Client: The target is a SET domain-containing protein from an unclassified Aureispira.

Target sequence: MSQQIPHIFVAHSTLHGQGVFTGAKINAGSIIEICPILYLPKNDIVALQTTIINDYYFEWGTNLDAGALALGYGSIYNHSFKPNAYYNVDMENNTLSIYALRTITPGDEITINYNGDPEDDSPLWFESK

Starting minibinder: SALYRRLKARGFTENQIRRLLNMFKRDPAYEEAAARGASDEELVRLLEEWLKKSAALPKRDDR

Predicted structure:
Amino acid sequence: MSQQIPHIFVAHSTLHGQGVFTGAKINAGSIIEICPILYLPKNDIVALQTTIINDYYFEWGTNLDAGALALGYGSIYNHSFKPNAYYNVDMENNTLSIYALRTITPGDEITINYNGDPEDDSPLWFESK
Amino acid sequence: SALYRRLKARGFTENQIRRLLNMFKRDPAYEEAAARGASDEELVRLLEEWLKKSAALPKRDDR
């Protein structure tokens, strides 16, 4: 199943490159997007290392040795240490879903914490504080 | 911990282990089992099942 709420859109982000934004209020706890994934087998990951895709996919699977490019806007959501959204994964159905952690105001960028916990403000593995 | 050791044995990096444990410990199956004092063996079994269904981490390394 795939789903995307109305009024979300891609635009330039002050955080990083492009980001996903909302033109309408999103209530805490509601689903924002159910993203089907494009599965990337291990050999494809090797081939993609020199491409821009290497920066956008999710490590995927029991050993994190495959990848997934989240479709819809799923691969565009940026990181924040103060996120307003979070993601969950369903490997049985090959989806990655974005949910509102708190109420999101029109005009806001929708962000997740790449550390797997919306409240984990540890630096990402490539940035030190 | 038994969870840490299982993930380490699978070859995950320290960063991956921390992030995977953050996600697993928010899963309802973990929360219920931990609340009733489940054994390390049961928690490791839940982790293994959770990995099959849910293990994904953003690859992006400069965001």

Consultant: All structures and binding effects here come from computation rather than measurement.

Client: Does N22R with K59R weaken or strengthen binding?

Consultant: It is predicted to weaken it. The binder's Arg22 forms a salt bridge with target Asp120 but gives up Asn22's contacts with Asn115, Gly116 and Asp117. Binder Arg59 gains hydrogen bonds to target Asn54 and Tyr57 but leaves Glu59. Either mutation could be responsible, and the starting design remains the current lead.

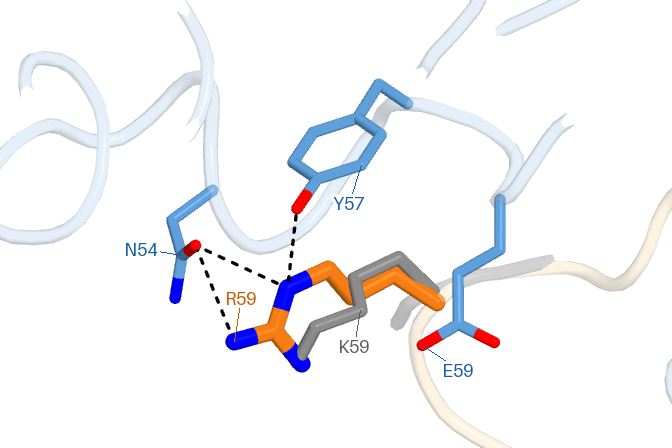
K59R beside target Asn54, Tyr57 and Glu59, with the old side chain gray, the new one orange and target residues blue. Only one of the repeated predictions is pictured each time, with dashes for its possible hydrogen bonds; the discussion ignores those that don't recur across predictions.

Client: Would the binder bind better or worse after D62N?

Consultant: Better, by prediction, so this becomes the current lead. In the binder's tail, Asp62 rests against target Phe126, whereas Asn62 hydrogen-bonds to target His16. Shedding a negative charge may also help, since this site is rich in acidic residues.

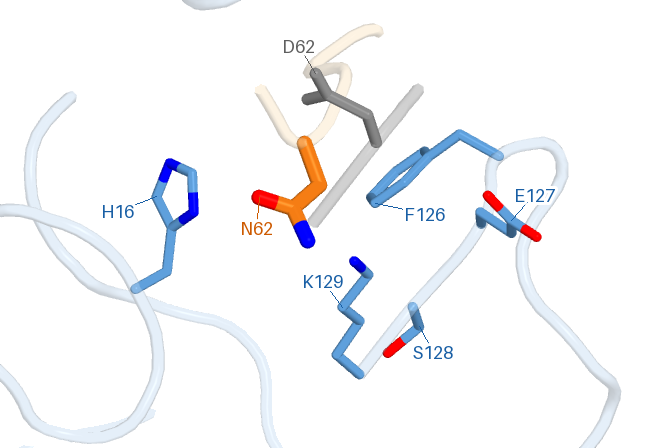
D62N with target His16 and Phe126 through Lys129.

Client: Does R19K render the binder less effective?

Consultant: Yes, the model finds it less effective. From the binder's second helix, Arg19 hydrogen-bonds to the backbone of target Tyr114 and Asn115 and lies against Trp125. Lysine keeps only a contact with Asn115. The charge is unchanged, so arginine's broad, flat tip with its several donors is probably what counts.

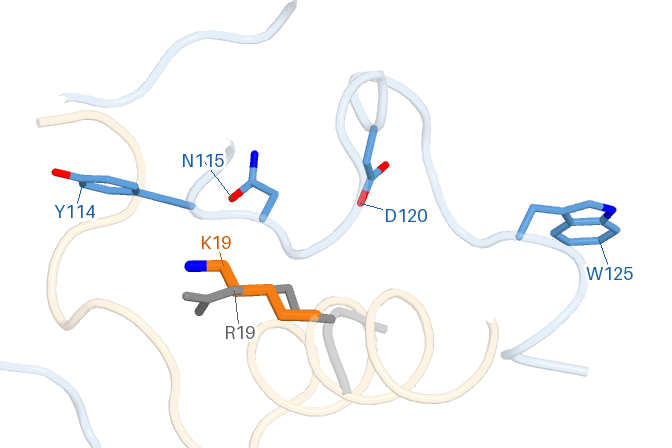
R19K with target Tyr114, Asn115, Asp120 and Trp125.

Client: How does K59I affect the favourability of binding?

Consultant: Computed favourability goes down. The binder's Ile59 keeps the backbone pairing with target Tyr57 and adds contact with Asp55, but loses a backbone hydrogen bond to Trp125. It also puts a greasy side chain between the target's Asp55 and Glu59, where lysine's charge plausibly fits better.

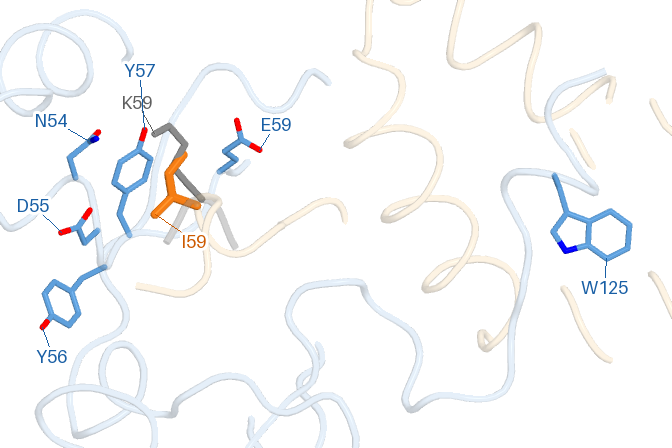
K59I with target Asn54 through Tyr57, Glu59 and Trp125.

Client: Is the D61G candidate expected to keep, gain or lose binding?

Consultant: It is likely to gain binding, and it becomes the current lead. The binder's Asp61 makes a backbone hydrogen bond to target Asp55, but their negative charges sit close together. Glycine only grazes that area. Relief from repulsion, perhaps with a more flexible tail, seems to outweigh the lost contacts, including binder Asn62's bond to target His16.

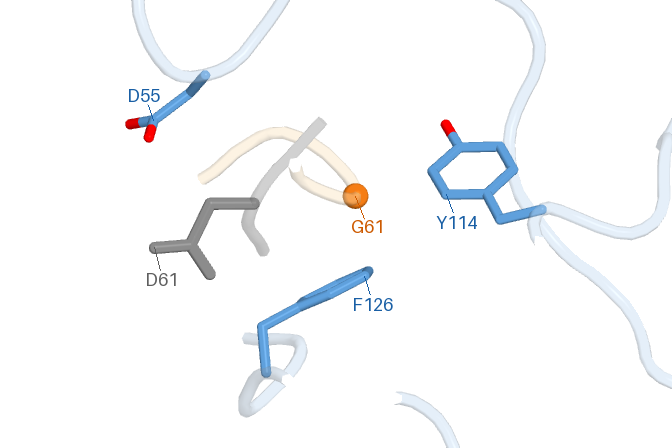
D61G with target Asp55, Tyr114 and Phe126.

Client: What does R10H do to recognition of the target?

Consultant: Predicted recognition suffers badly. Both arginine and histidine hydrogen-bond from the binder's first helix to target Asn63, so the local contacts don't explain it. Histidine is shorter and mostly neutral, which may matter. Farther away, binder Arg60 loses its salt bridge to target Asp55.

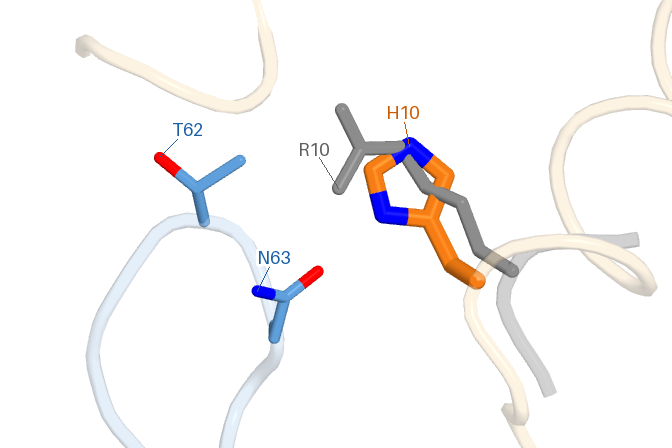
R10H with target Thr62 and Asn63.

Client: Does P58F weaken or strengthen binding?

Consultant: It weakens it in the model. Pro58, in the binder's short strand, nestles against target Phe58, Tyr87 and Tyr114. Phenylalanine exchanges Tyr87 for Tyr56. I infer that this aromatic cluster prefers a compact ring, and proline may also hold the binder's backbone in a useful shape.

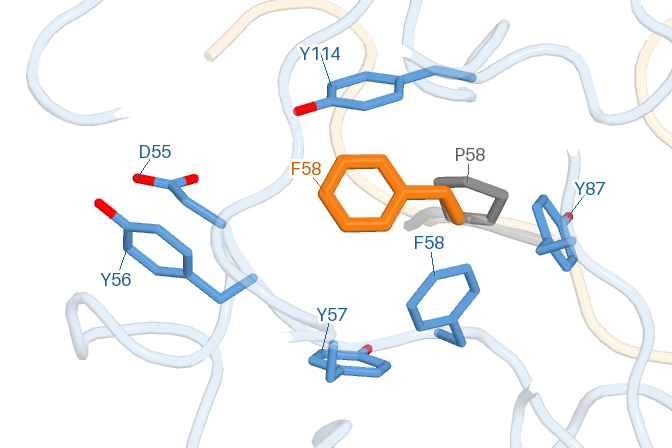
P58F with target Asp55 through Phe58, Tyr87 and Tyr114.

Client: Would binding be better or worse after R18E?

Consultant: Much worse, according to the prediction. Arg18, on the binder's second helix, forms a salt bridge with target Asp120 and hydrogen bonds with Asn115 and Ser122. Glutamate loses them all and brings its own negative charge up to Asp120, probably turning attraction into repulsion.

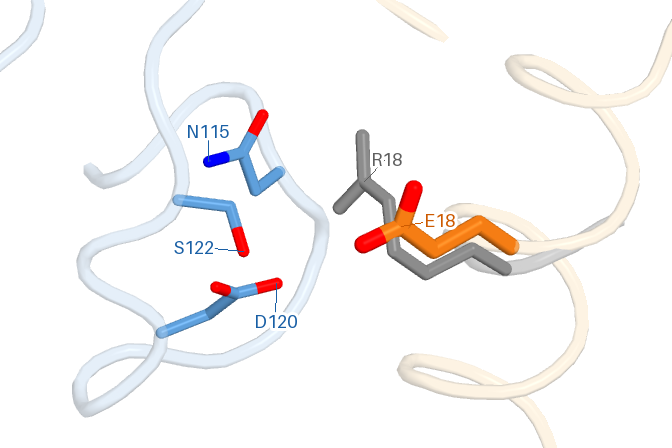
R18E with target Asn115, Asp120 and Ser122.

Client: Does K59R alone make the current lead less effective?

Consultant: Yes, it is expected to be less effective. The binder's Arg59 adds hydrogen bonds to target Asn54 and Tyr57, but the backbone bonds that Lys59 makes with Tyr57 and Trp125 disappear. Positive charge is evidently not enough. As isoleucine also fares worse, lysine may best combine charge with an undisturbed backbone.

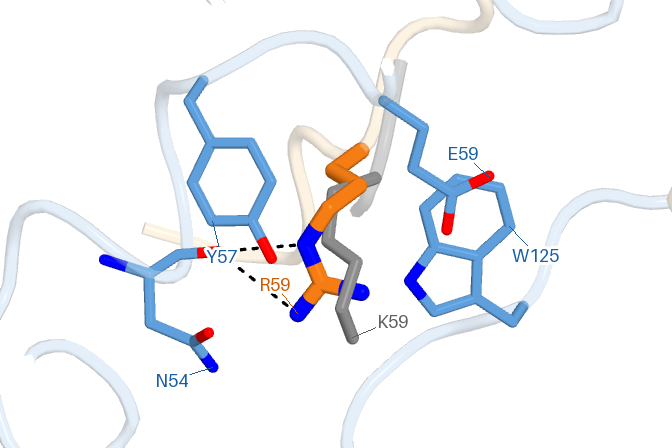
K59R with target Asn54, Tyr57, Glu59 and Trp125.

Client: How do F12L and S54N together affect favourability?

Consultant: It goes up in the calculation, and both carry forward into the current lead. The binder's loop residue Leu12 sits against target Asn63 and Leu64, as Phe12 does. Its Asn54, in the fourth helix, just brushes target Val89 and Met91, as serine does. Nearby, binder Arg10 gains a hydrogen bond to target Thr62. The contacts offer no clear explanation, and neither mutation can take sole credit.

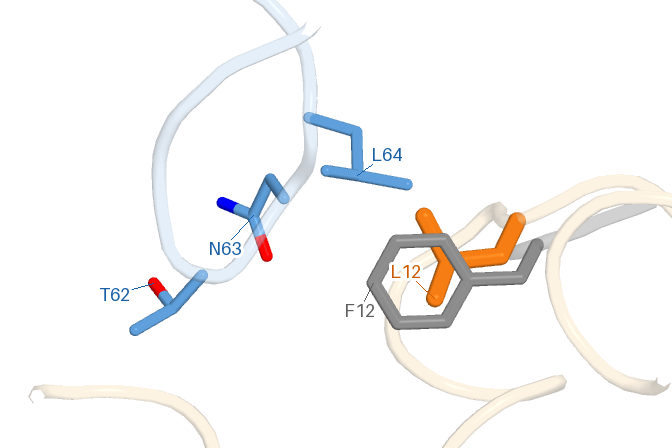
F12L with target Thr62, Asn63 and Leu64.

Client: Should the R26N candidate keep, gain or lose binding?

Consultant: It is likely to keep it, and the current lead stays. Arg26, on the binder's second helix, forms salt bridges with target Asp117 and Glu119, while asparagine hydrogen-bonds to Asp117 alone. Those bridges appear dispensable, perhaps because water competes for the charges.

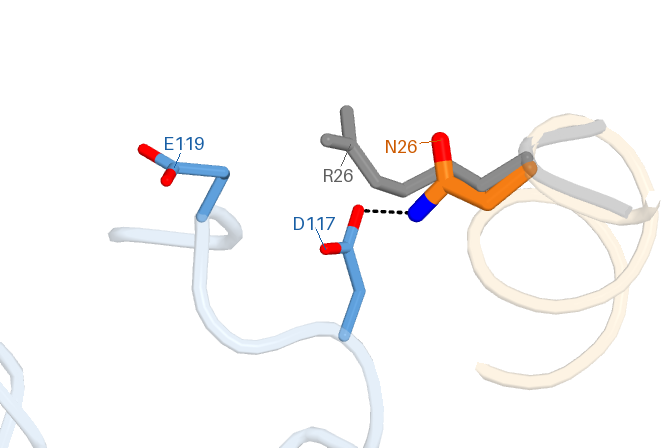
R26N with target Asp117 and Glu119.

Client: How well does the binder recognise the target with R19E and R63Y?

Consultant: Recognition is predicted to suffer greatly, and the binder shifts position. Its Glu19 reaches the backbone of target Gly116 but lets go of Tyr114 and Trp125. At the binder's tip, Arg63 contacts target His16, Tyr56 and Ser75, whereas tyrosine merely skims Tyr114. Losing two positive charges and adding a negative one probably suits this acidic site poorly, though the two effects can't be separated.

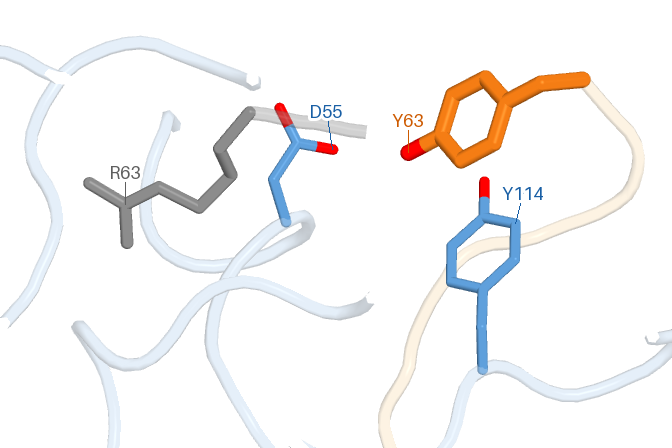
R63Y with target Asp55 and Tyr114, the old binder laid onto the new pose.

Client: Does A56M weaken or strengthen binding?

Consultant: It sharply weakens modelled binding. Ala56, in the binder's strand, fits against target Trp60 and Val89 while its backbone hydrogen-bonds to Tyr87. Methionine reaches farther, to target Phe58 and Leu96, but that bond is lost, as are binder Leu20's contact with target Leu64 and binder Met23's with Tyr87. The extra bulk seems to unseat its neighbours.

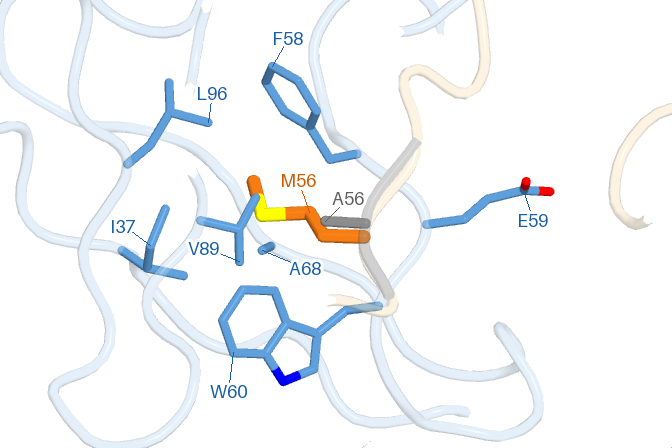
A56M with target Ile37, Phe58, Glu59, Trp60, Ala68, Val89 and Leu96.

Client: Would it bind better or worse after M23N and N62Y?

Consultant: Worse, the prediction suggests. On the binder's second helix, Asn23 trades methionine's packing against target Tyr87 for backbone hydrogen bonds to Asn115 and Asp117. Binder Tyr62 keeps target Phe126 and Ser128 and adds His16, His79 and Tyr114. The new contacts may not repay the lost hydrophobic packing, but neither mutation is seen alone.

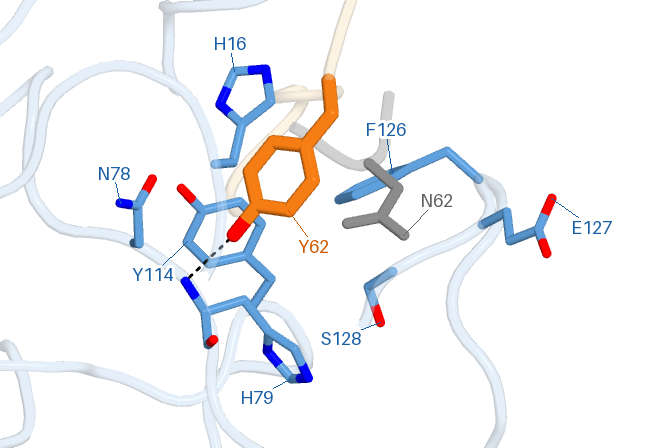
N62Y with target His16, Asn78, His79, Tyr114 and Phe126 through Ser128.

Client: Does R10K render the binder less effective?

Consultant: No, it is computed to be about equally effective, so the current lead keeps Arg10. Lysine gives up the hydrogen bonds to target Thr62 and Asn63 and hardly reaches either. Since histidine keeps a bond yet fares far worse, a long, positive side chain may matter more here than hydrogen bonding.

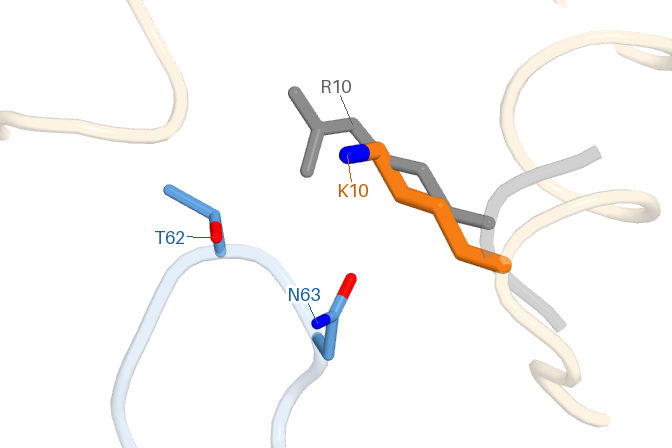
R10K with target Thr62 and Asn63.

Client: How does L57I affect favourability?

Consultant: It is essentially unaffected in the model, and the current lead keeps Leu57. Either residue pairs the binder's strand with the backbone of target Glu59 and packs against Leu64. The position seems to accept both hydrophobic shapes.

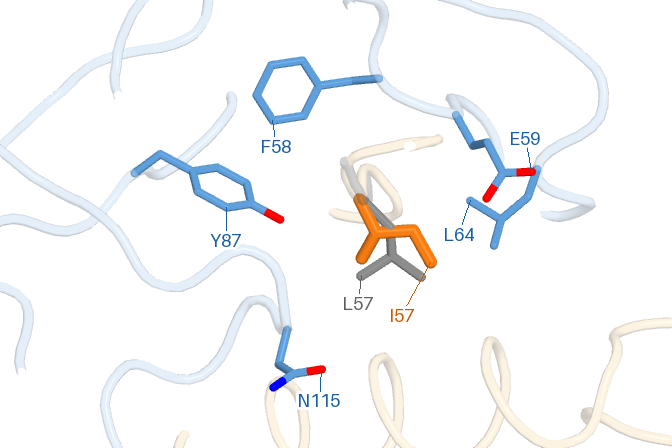
L57I with target Phe58, Glu59, Leu64, Tyr87 and Asn115.

Client: Is the R26E candidate expected to keep, gain or lose binding?

Consultant: It is likely to lose binding. The binder's Glu26 replaces the salt bridges to target Asp117 and Glu119 with a negative charge close to both. Because neutral asparagine is tolerated, repulsion is a likelier cause than the missing bridges.

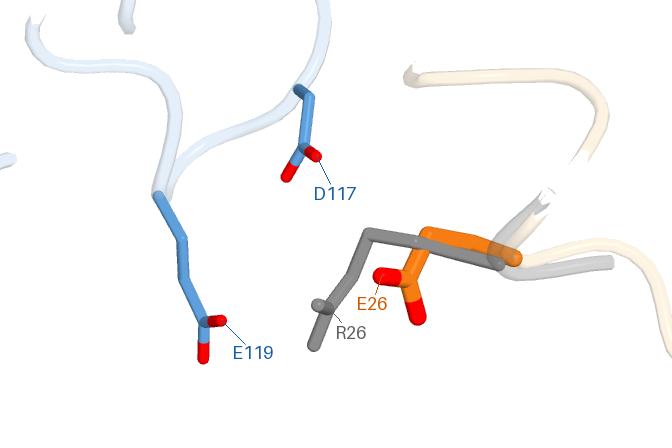
R26E with target Asp117 and Glu119.

Client: Which design comes out best overall?

Consultant: The one carrying D62N, D61G, F12L and S54N. It is predicted to bind far better than the starting design, and its interface is modelled with confidence.

Final sequence: SALYRRLKARGLTENQIRRLLNMFKRDPAYEEAAARGASDEELVRLLEEWLKKNAALPKRGNR

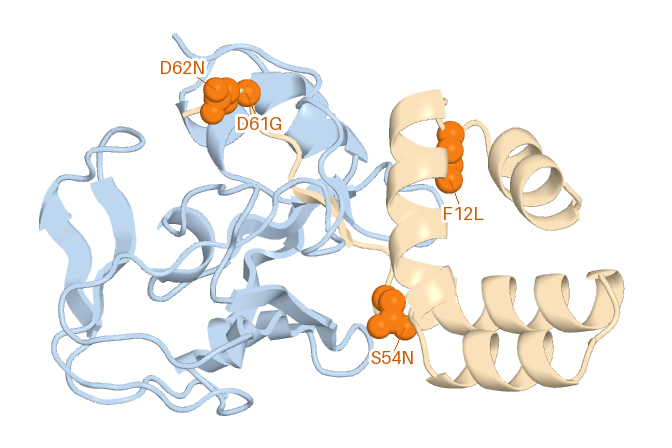
The final complex, with the target pale blue, the binder pale orange and side chains that differ from the start as orange spheres.

Client: What does this target want from a binder?

Consultant: The predictions favor a snug strand paired with the target's backbone at Tyr57, Glu59 and Gly61. On the binder, that means a small Ala56, leucine or isoleucine at 57, a compact Pro58 and lysine at 59. Binder Leu12, Leu20 and Met23 add hydrophobic packing against target Leu64 and Tyr87.

They also favor arginine at binder positions 18 and 19, facing target Asp120 and the Tyr114 backbone, and arginine or lysine at 10. Position 26 can be positive or neutral and polar. The tail does best with uncharged Gly61 and Asn62, while Arg63 is a sensible residue to retain, though it is never changed alone.

Avoid acidic side chains near target Asp55, Asp117, Glu119 and Asp120, bulk at binder positions 56 and 58, and histidine at 10. Added side-chain contacts also tend to accompany weaker predicted binding when they come at the expense of the strand's backbone hydrogen bonds.